Nanobody mutations against ribosome-binding factor A

The target is bacterial ribosome-binding factor A: MLDYKRTDRIGALMQREISDILQRQIKDPRVGFCTVTHVEVSNDLRHAKVRVSIMGDENQRQNSMAGLKNAAGFIRREIGQRLSLRYTPEIRFIRDKSVDYILTVDKLLKEIETEYGKGARVKKLY

The starting nanobody, numbered sequentially rather than by an antibody scheme, is: QVQLVESGGGLVQSGDSLRLSCTASGRTTKAFTLGWYRQAPGKRRELVADIDFRGDTKYADSVKGRFTISRDNTKDTVYLQMNSLKPEDTAVYYCNANDLFTGEDYWGKGTQVTVSS

Computed backbone of the complex, before any changes:
Amino acid sequence: MLDYKRTDRIGALMQREISDILQRQIKDPRVGFCTVTHVEVSNDLRHAKVRVSIMGDENQRQNSMAGLKNAAGFIRREIGQRLSLRYTPEIRFIRDKSVDYILTVDKLLKEIETEYGKGARVKKLY
Amino acid sequence: QVQLVESGGGLVQSGDSLRLSCTASGRTTKAFTLGWYRQAPGKRRELVADIDFRGDTKYADSVKGRFTISRDNTKDTVYLQMNSLKPEDTAVYYCNANDLFTGEDYWGKGTQVTVSS
Repeated sequence: MLDYKRTDRIGALMQREISDILQRQIKDPRVGFCTVTHVEVSNDLRHAKVRVSIMGDENQRQNSMAGLKNAAGFIRREIGQRLSLRYTPEIRFIRDKSVDYILTVDKLLKEIETEYGKGARVKKLY
Repeated sequence: QVQLVESGGGLVQSGDSLRLSCTASGRTTKAFTLGWYRQAPGKRRELVADIDFRGDTKYADSVKGRFTISRDNTKDTVYLQMNSLKPEDTAVYYCNANDLFTGEDYWGKGTQVTVSS
């Protein structure tokens, strides 16, 4: 019924396949724990932006992005084989910073609690 | 270049069951919506049921609760289990595959289902 949302359905299918490839077939030790959060496919179906959330510190995130960039050709080829595609969209990984922002805010809150809480608790107990 | 071959049709009595199968060749069906349509004499071809890549199904109101569509991607096969058949289910049943990436439709040659009272 919603054929005008075809690119959304293509994105959902690619998200499922890419997630499985990352879990089962990527052996690059640089790639840490990654979650595919969204796949946006261009209207001409030639390009796919793959948003990934990556756990770890900034060095681990940079290593994972480098490994994903290096694996993009393999992942594209694997998708084409899995889905019997005549043309597979080119894949570009983009870091999903919304999760990074949440983790950064949590870290800042813990640092504030550590600095402020120790001083305030000592004074309050007196 | 997807070829679809239906099987399982035949002549049955009212209240009986049949299971239709359709096997695709040429390409894997993982990126297809698979479906069954039917056409009775003098009528237009109508959707009976379809099933997308997620396994989400749609049914014509006239078959809900009696028919069940399913797919097996390892065999590139779609099934239609037809229970409690009625004479009004008599038609040629066609397998359909719609390629999500290209929008192309592929059709089988059809299999006759005849339900006598």

All structures and binding changes here are computed predictions, not laboratory measurements.

The first mutant changes binder lysine 30 to tyrosine and aspartate 52 to phenylalanine, and is predicted to be strongly affinity-lowering. The original residues only graze the target, whereas Tyr30 hydrogen-bonds to its Arg16 and Phe52 lies against its Arg9 and Ala12. Binder Thr33 also gains a hydrogen bond, but the binder's Arg27, Ala31 and Leu100 lose contacts with target Ser84, Leu83 and Ile10, respectively. Those losses may outweigh what the rings add.

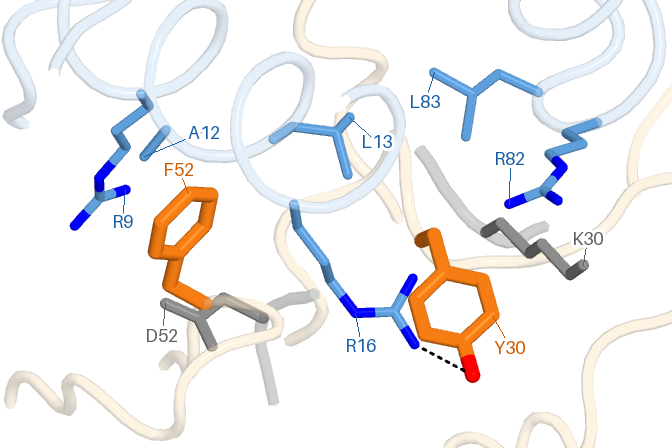
Lysine 30 to tyrosine and aspartate 52 to phenylalanine near target Arg9, Ala12 and Arg16, with old side chains gray, new ones orange and target residues blue. These views use one predicted model apiece and draw its polar contacts as dashes; some don't hold up in repeat predictions, and the text doesn't count them.

Should binder threonine 28 change to lysine, alanine 31 to valine and phenylalanine 101 to glutamate, the target is expected to be held far more weakly. The mutant cannot be placed reliably. Phe101 normally sits among target Ile10, Leu83, Leu85 and Pro89, where burying a charge is plausibly costly, though the other mutations may contribute.

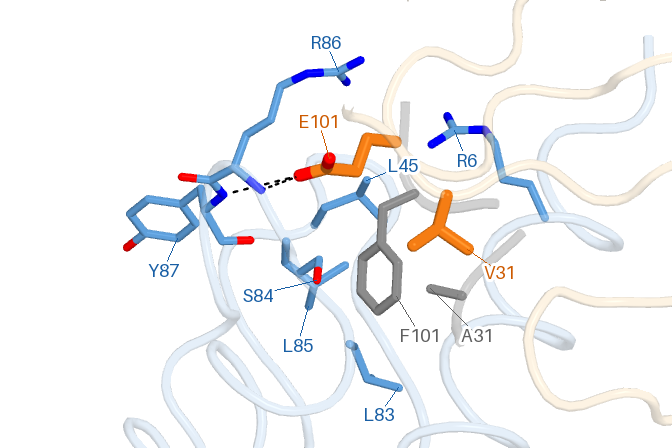
Phenylalanine 101 to glutamate and alanine 31 to valine, with target Arg6, Leu83 and Leu85.

Changing lysine 30 to tryptophan and phenylalanine 101 to methionine sharply lowers this binder's predicted affinity. No dependable binding arrangement emerges. Methionine is hydrophobic but lacks the ring's flat packing surface, and tryptophan adds bulk where lysine made little contact, so either could be responsible.

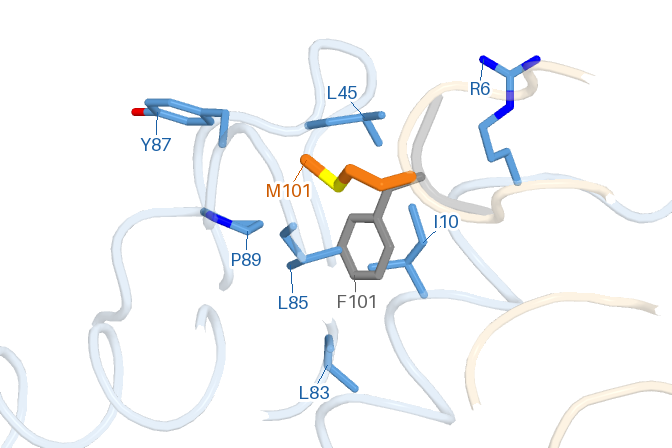
Phenylalanine 101 to methionine, with target Ile10, Leu83, Leu85 and Pro89.

The short version for binder aspartate 52 to tryptophan, leucine 100 to isoleucine and tyrosine 106 to leucine: much worse predicted binding. Of the original residues, only Leu100 is well engaged, resting on target Arg9 and Ile10. Isoleucine branches nearer the backbone and might fit differently, but the modelled complex is too uncertain to show a cause.

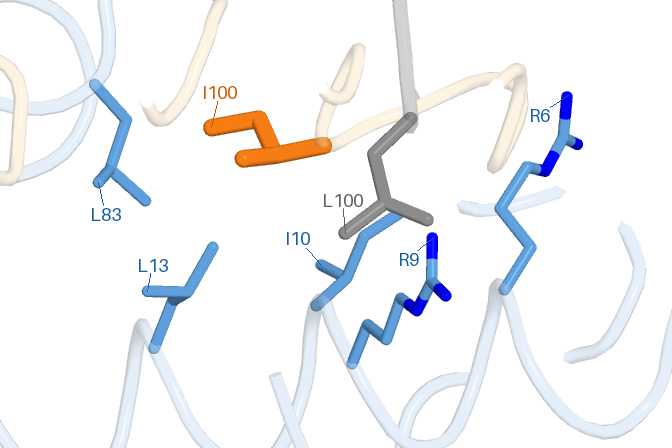
Leucine 100 to isoleucine, with target Arg6, Arg9 and Ile10.

For binder threonine 28 to valine, phenylalanine 53 to lysine and phenylalanine 101 to leucine, the computed effect is highly unfavorable for binding. This removes the ring lying along target Arg9, Ala12, Leu13 and Arg16, as well as the ring beside target Leu85. Lost aromatic packing is a reasonable explanation, although there is no trustworthy pose to confirm it.

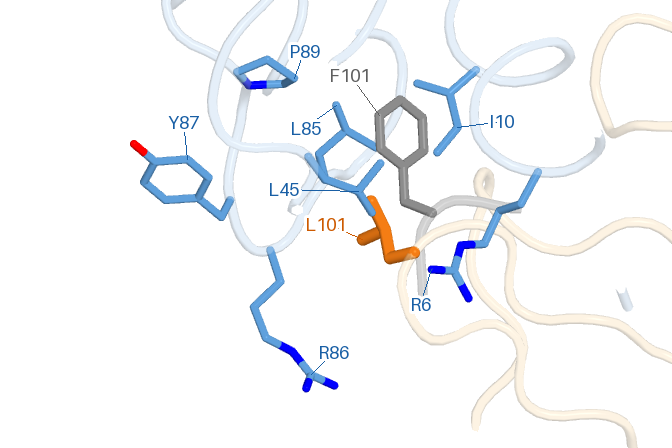
Phenylalanine 101 to leucine, with target Ile10, Leu85 and Pro89.

Under binder lysine 30 to arginine, aspartate 52 to glutamate and phenylalanine 53 to tryptophan, predicted affinity goes up. Asp52 hardly reaches target Arg9, while Glu52, one carbon longer, forms a salt bridge with it. Trp53 still covers target Ala12, Leu13 and Arg16 but gives up packing against Arg9 and the backbone hydrogen bond to Arg16. Binder Arg30 stays peripheral. The salt bridge is a plausible source of the gain, though not isolated. All three mutations are carried forward as the working design.

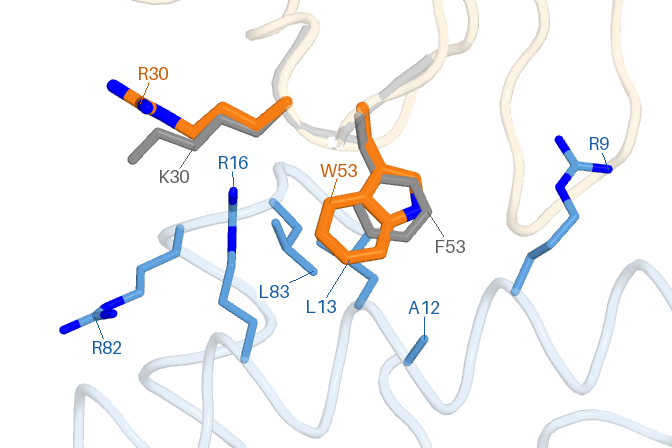
Phenylalanine 53 to tryptophan and lysine 30 to arginine, with target Leu13, Arg16 and Leu83.

The mutant with binder threonine 28 to isoleucine, glutamate 52 to isoleucine and phenylalanine 101 to proline is modelled as strongly affinity-lowering. Ile52 trades the salt bridge for contact with target Ala12 and Leu13. Pro101 keeps the backbone hydrogen bond to target Arg6 but none of the ring's packing. The binder shifts and its Asp50 pairs with target Arg9, apparently without making up the loss.

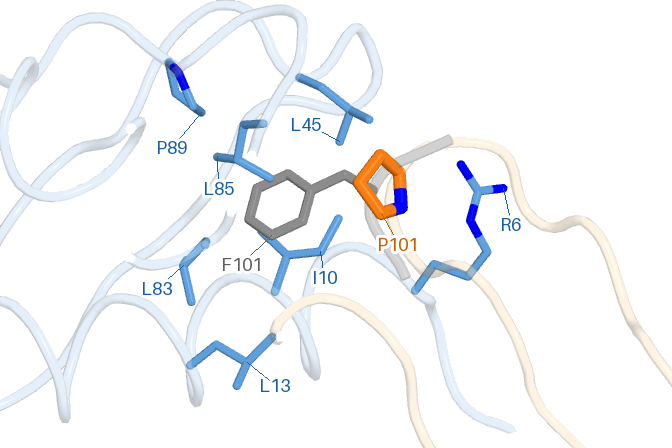
Phenylalanine 101 to proline, with target Arg6, Ile10 and Leu85.

Should binder alanine 31 change to threonine and tryptophan 53 revert to phenylalanine, a much weaker hold is predicted. Thr31 adds contact with target Leu13, and Phe53 regains the backbone hydrogen bond to target Arg16. However, binder Arg27 loses its hydrogen bond to target Ser84, and binder Thr28 no longer rests on that serine. The larger residue at 31 may displace their loop, CDR1.

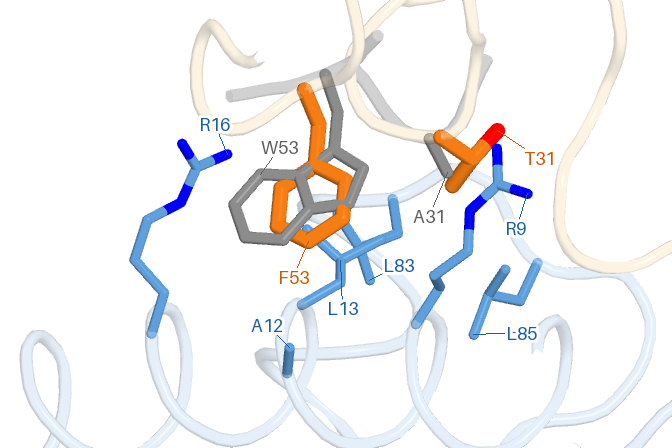
Tryptophan 53 to phenylalanine and alanine 31 to threonine, with target Leu13, Arg16 and Leu83.

Changing glycine 103 to glutamate leaves this binder's predicted affinity about the same. Glycine only brushes target Arg6, whereas glutamate lies against it and forms a salt bridge. The cost of shedding water or losing glycine's flexibility may offset that attraction. The working design stays as it is.

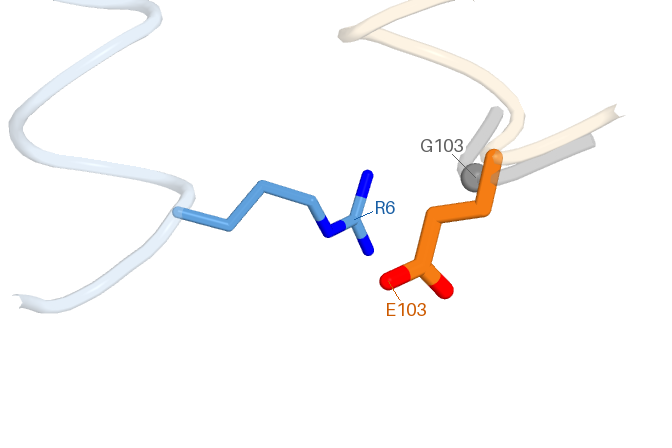
Glycine 103 to glutamate, with target Arg6.

In short, binder arginine 27 to tyrosine, arginine 30 to threonine and glutamate 52 to aspartate give far worse expected binding. In the working design, Arg27 hydrogen-bonds to the backbone of target Ser84 and Glu52 pairs with target Arg9. These polar links may be lost together, but the mutant's placement is too uncertain to tell.

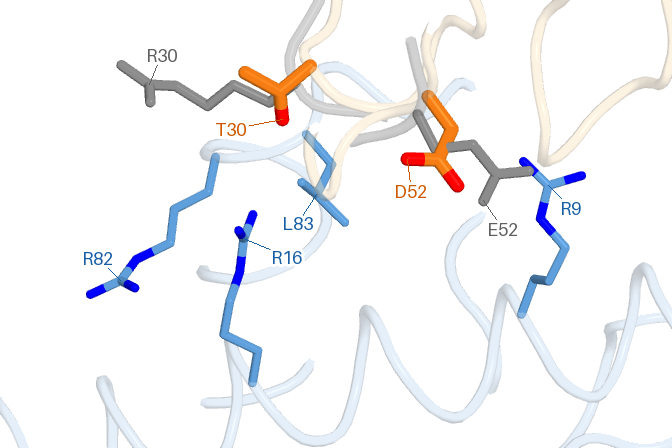
Arginine 30 to threonine and glutamate 52 to aspartate, with target Arg9, Arg82 and Leu83.

The predicted effect of binder arginine 54 to isoleucine, leucine 100 to threonine and phenylalanine 101 to methionine is very unfavorable for binding. No convincing complex forms. Arg54 makes little contact beforehand, so suspicion falls on the CDR3 pair, Leu100 and Phe101, whose hydrophobic side chains both meet target Ile10.

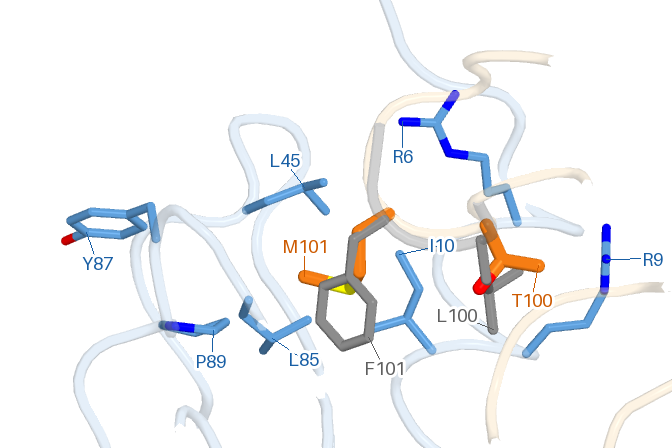
Phenylalanine 101 to methionine and leucine 100 to threonine, overlaid on the working design's pose near target Arg9, Ile10 and Leu85.

Under binder arginine 54 to aspartate and phenylalanine 101 to tyrosine, computed affinity drops steeply. Tyrosine keeps the ring but would bring a hydroxyl toward the nonpolar patch around target Leu85 and Pro89. Without a reliable pose, that possible mismatch cannot be separated from the charge reversal at 54.

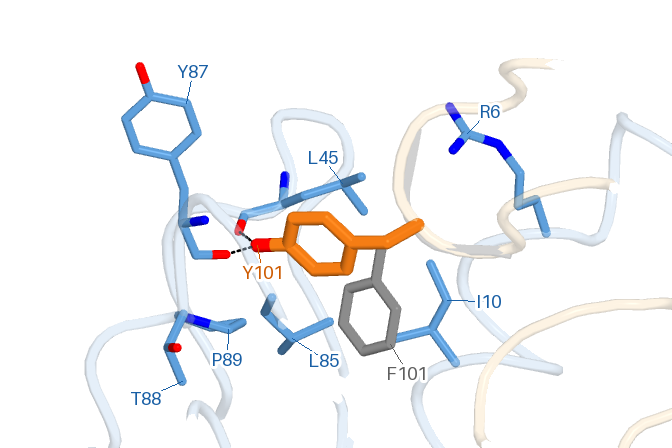
Phenylalanine 101 to tyrosine, with target Ile10, Leu85 and Pro89.

The mutant with binder threonine 28 to glutamine and glutamate 104 to aspartate is predicted to be affinity-lowering. Thr28 nestles against target Leu83 and Ser84, while Gln28 makes a backbone hydrogen bond to Ser84 instead, and binder Arg30 settles on Leu83. Neither residue at 104 has a lasting target contact here, so the lost threonine packing may matter more.

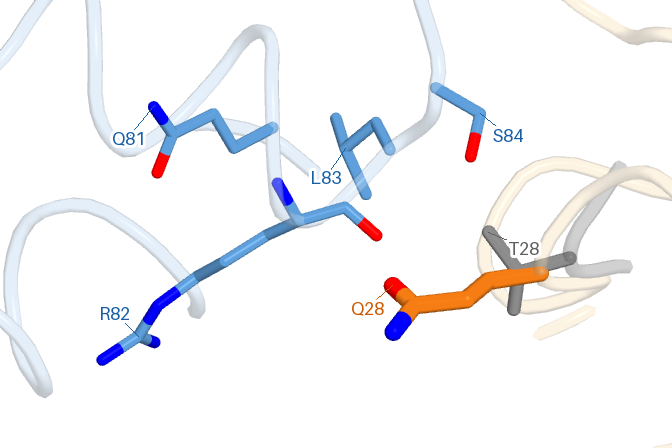
Threonine 28 to glutamine, with target Arg82, Leu83 and Ser84.

Should binder tryptophan 53 change to proline and glycine 103 to glutamate, the target is predicted to be held more tightly. The compact Pro53 touches target Leu13 and restores the backbone hydrogen bond to target Arg16, while binder Arg54 now lies on target Ala12 and Leu13. Glu103 again pairs with target Arg6, and binder Arg27 and Thr28 lose some packing. Since Glu103 alone is neutral, the gain appears to need the proline, perhaps because it makes room for its neighbor. Both mutations join the working design.

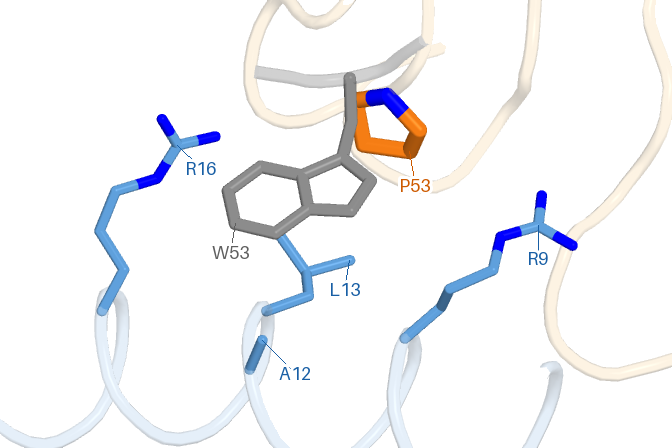
Tryptophan 53 to proline, with target Ala12, Leu13 and Arg16.

Changing arginine 27 to asparagine, proline 53 to lysine and arginine 54 to leucine greatly lowers this binder's modelled affinity. Leu54 covers target Ala12, Leu13 and Arg16, but Asn27 loses the hydrogen bond to target Ser84, and Lys53 leaves target Leu13 and Arg16, possibly repelled by nearby arginines. Binder Ala31 and Phe101 also lose contact with target Leu83 and Pro89, respectively.

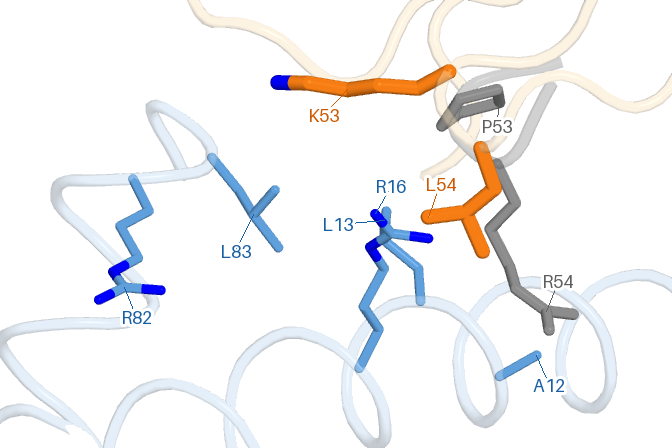
Arginine 54 to leucine and proline 53 to lysine, with target Ala12, Leu13, Arg16 and Leu83.

The short version for binder arginine 54 to lysine and phenylalanine 101 to methionine: much poorer predicted binding. Lys54 loses arginine's packing against target Ala12 and Leu13. Met101 keeps target Ile10 and Leu85 and reaches Leu45, but lets go of Leu83 and Pro89. Binder Ala31 loses its packing and Pro53 its hydrogen bond, suggesting that even conservative swaps can loosen the wider interface.

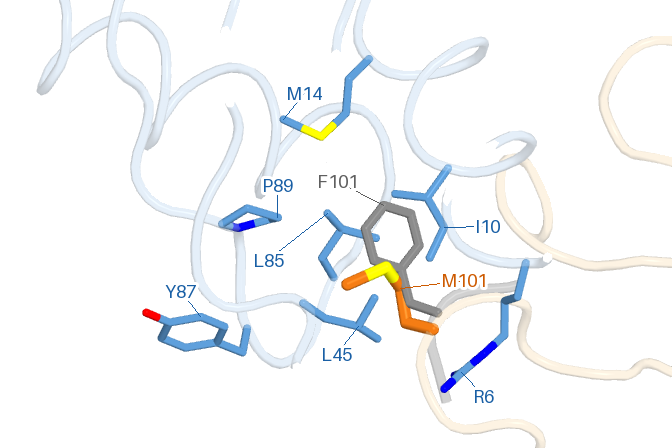
Phenylalanine 101 to methionine, with target Ile10, Leu45, Leu85 and Pro89.

For binder threonine 28 to aspartate, threonine 33 to aspartate and leucine 100 to proline, the expected effect is highly unfavorable for binding. Both threonines only skim the target in the working design. Proline could disrupt Leu100's packing against target Arg9 and Ile10 and distort the backbone that bonds to target Arg6, but no credible pose is available to check this.

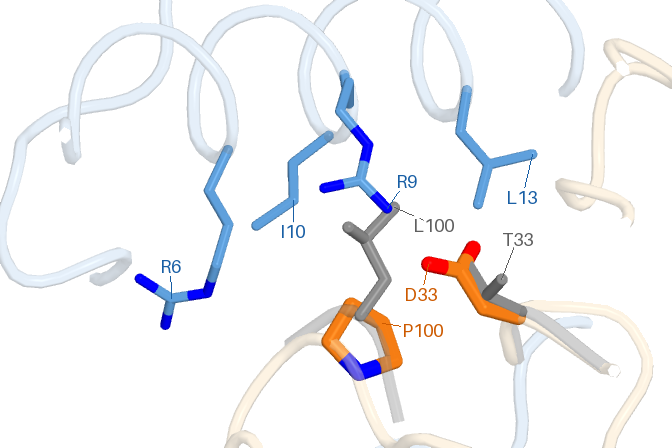
Leucine 100 to proline and threonine 33 to aspartate, overlaid on the working design's pose near target Arg6, Arg9 and Ile10.

Under binder arginine 54 to leucine alone, predicted affinity goes up. Leucine keeps the contacts with target Ala12 and Leu13 and adds Arg16. It probably suits this nonpolar stretch of helix while removing a positive charge beside a target arginine. The earlier loss with Leu54 therefore seems to stem from the accompanying mutations at 27 and 53. Leu54 joins the working design.

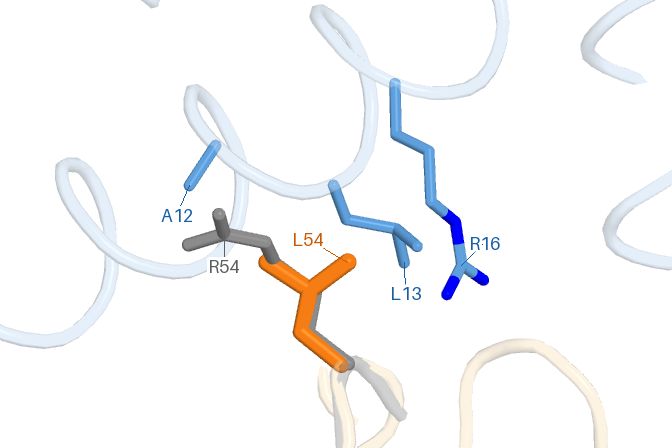
Arginine 54 to leucine, with target Ala12, Leu13 and Arg16.

The best design overall carries Arg30, Glu52, Pro53, Leu54 and Glu103. It has a confidently modelled interface and is predicted to bind far better than the start. Its sequence is: QVQLVESGGGLVQSGDSLRLSCTASGRTTRAFTLGWYRQAPGKRRELVADIEPLGDTKYADSVKGRFTISRDNTKDTVYLQMNSLKPEDTAVYYCNANDLFTEEDYWGKGTQVTVSS

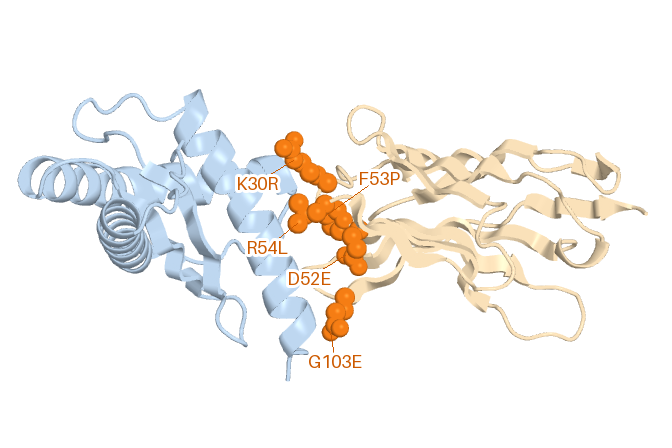
The final complex, with the target pale blue, the binder pale orange and side chains that differ from the start as orange spheres.

Against this target, the predictions favor a binder that covers the hydrophobic surface and places acidic groups beside the surrounding arginines. Binder Leu100 and Phe101 appear to anchor the interface, both bonding through their backbones to target Arg6, with the ring set among target Ile10, Leu83, Leu85 and Pro89. Every mutant replacing either fares far worse, although each also carries other mutations.

Along the target helix, the favored binder combination is a glutamate at 52 that reaches target Arg9, a compact proline at 53 and a hydrophobic leucine at 54. At the rim of the final model, binder Arg30, Glu103 and Glu104 pair with target Glu17, Arg6 and Arg86, respectively, though an added salt bridge need not improve predicted binding by itself. The predictions also favor keeping binder Arg27 for its hydrogen bond to target Ser84, along with the small Thr28 and Ala31 nearby. With the caution that these changes come only in combinations, they argue against lysine at binder position 53, bulky hydrophobic residues at 30 or 52, and new contacts gained at the expense of the hold on target Leu83 and Ser84.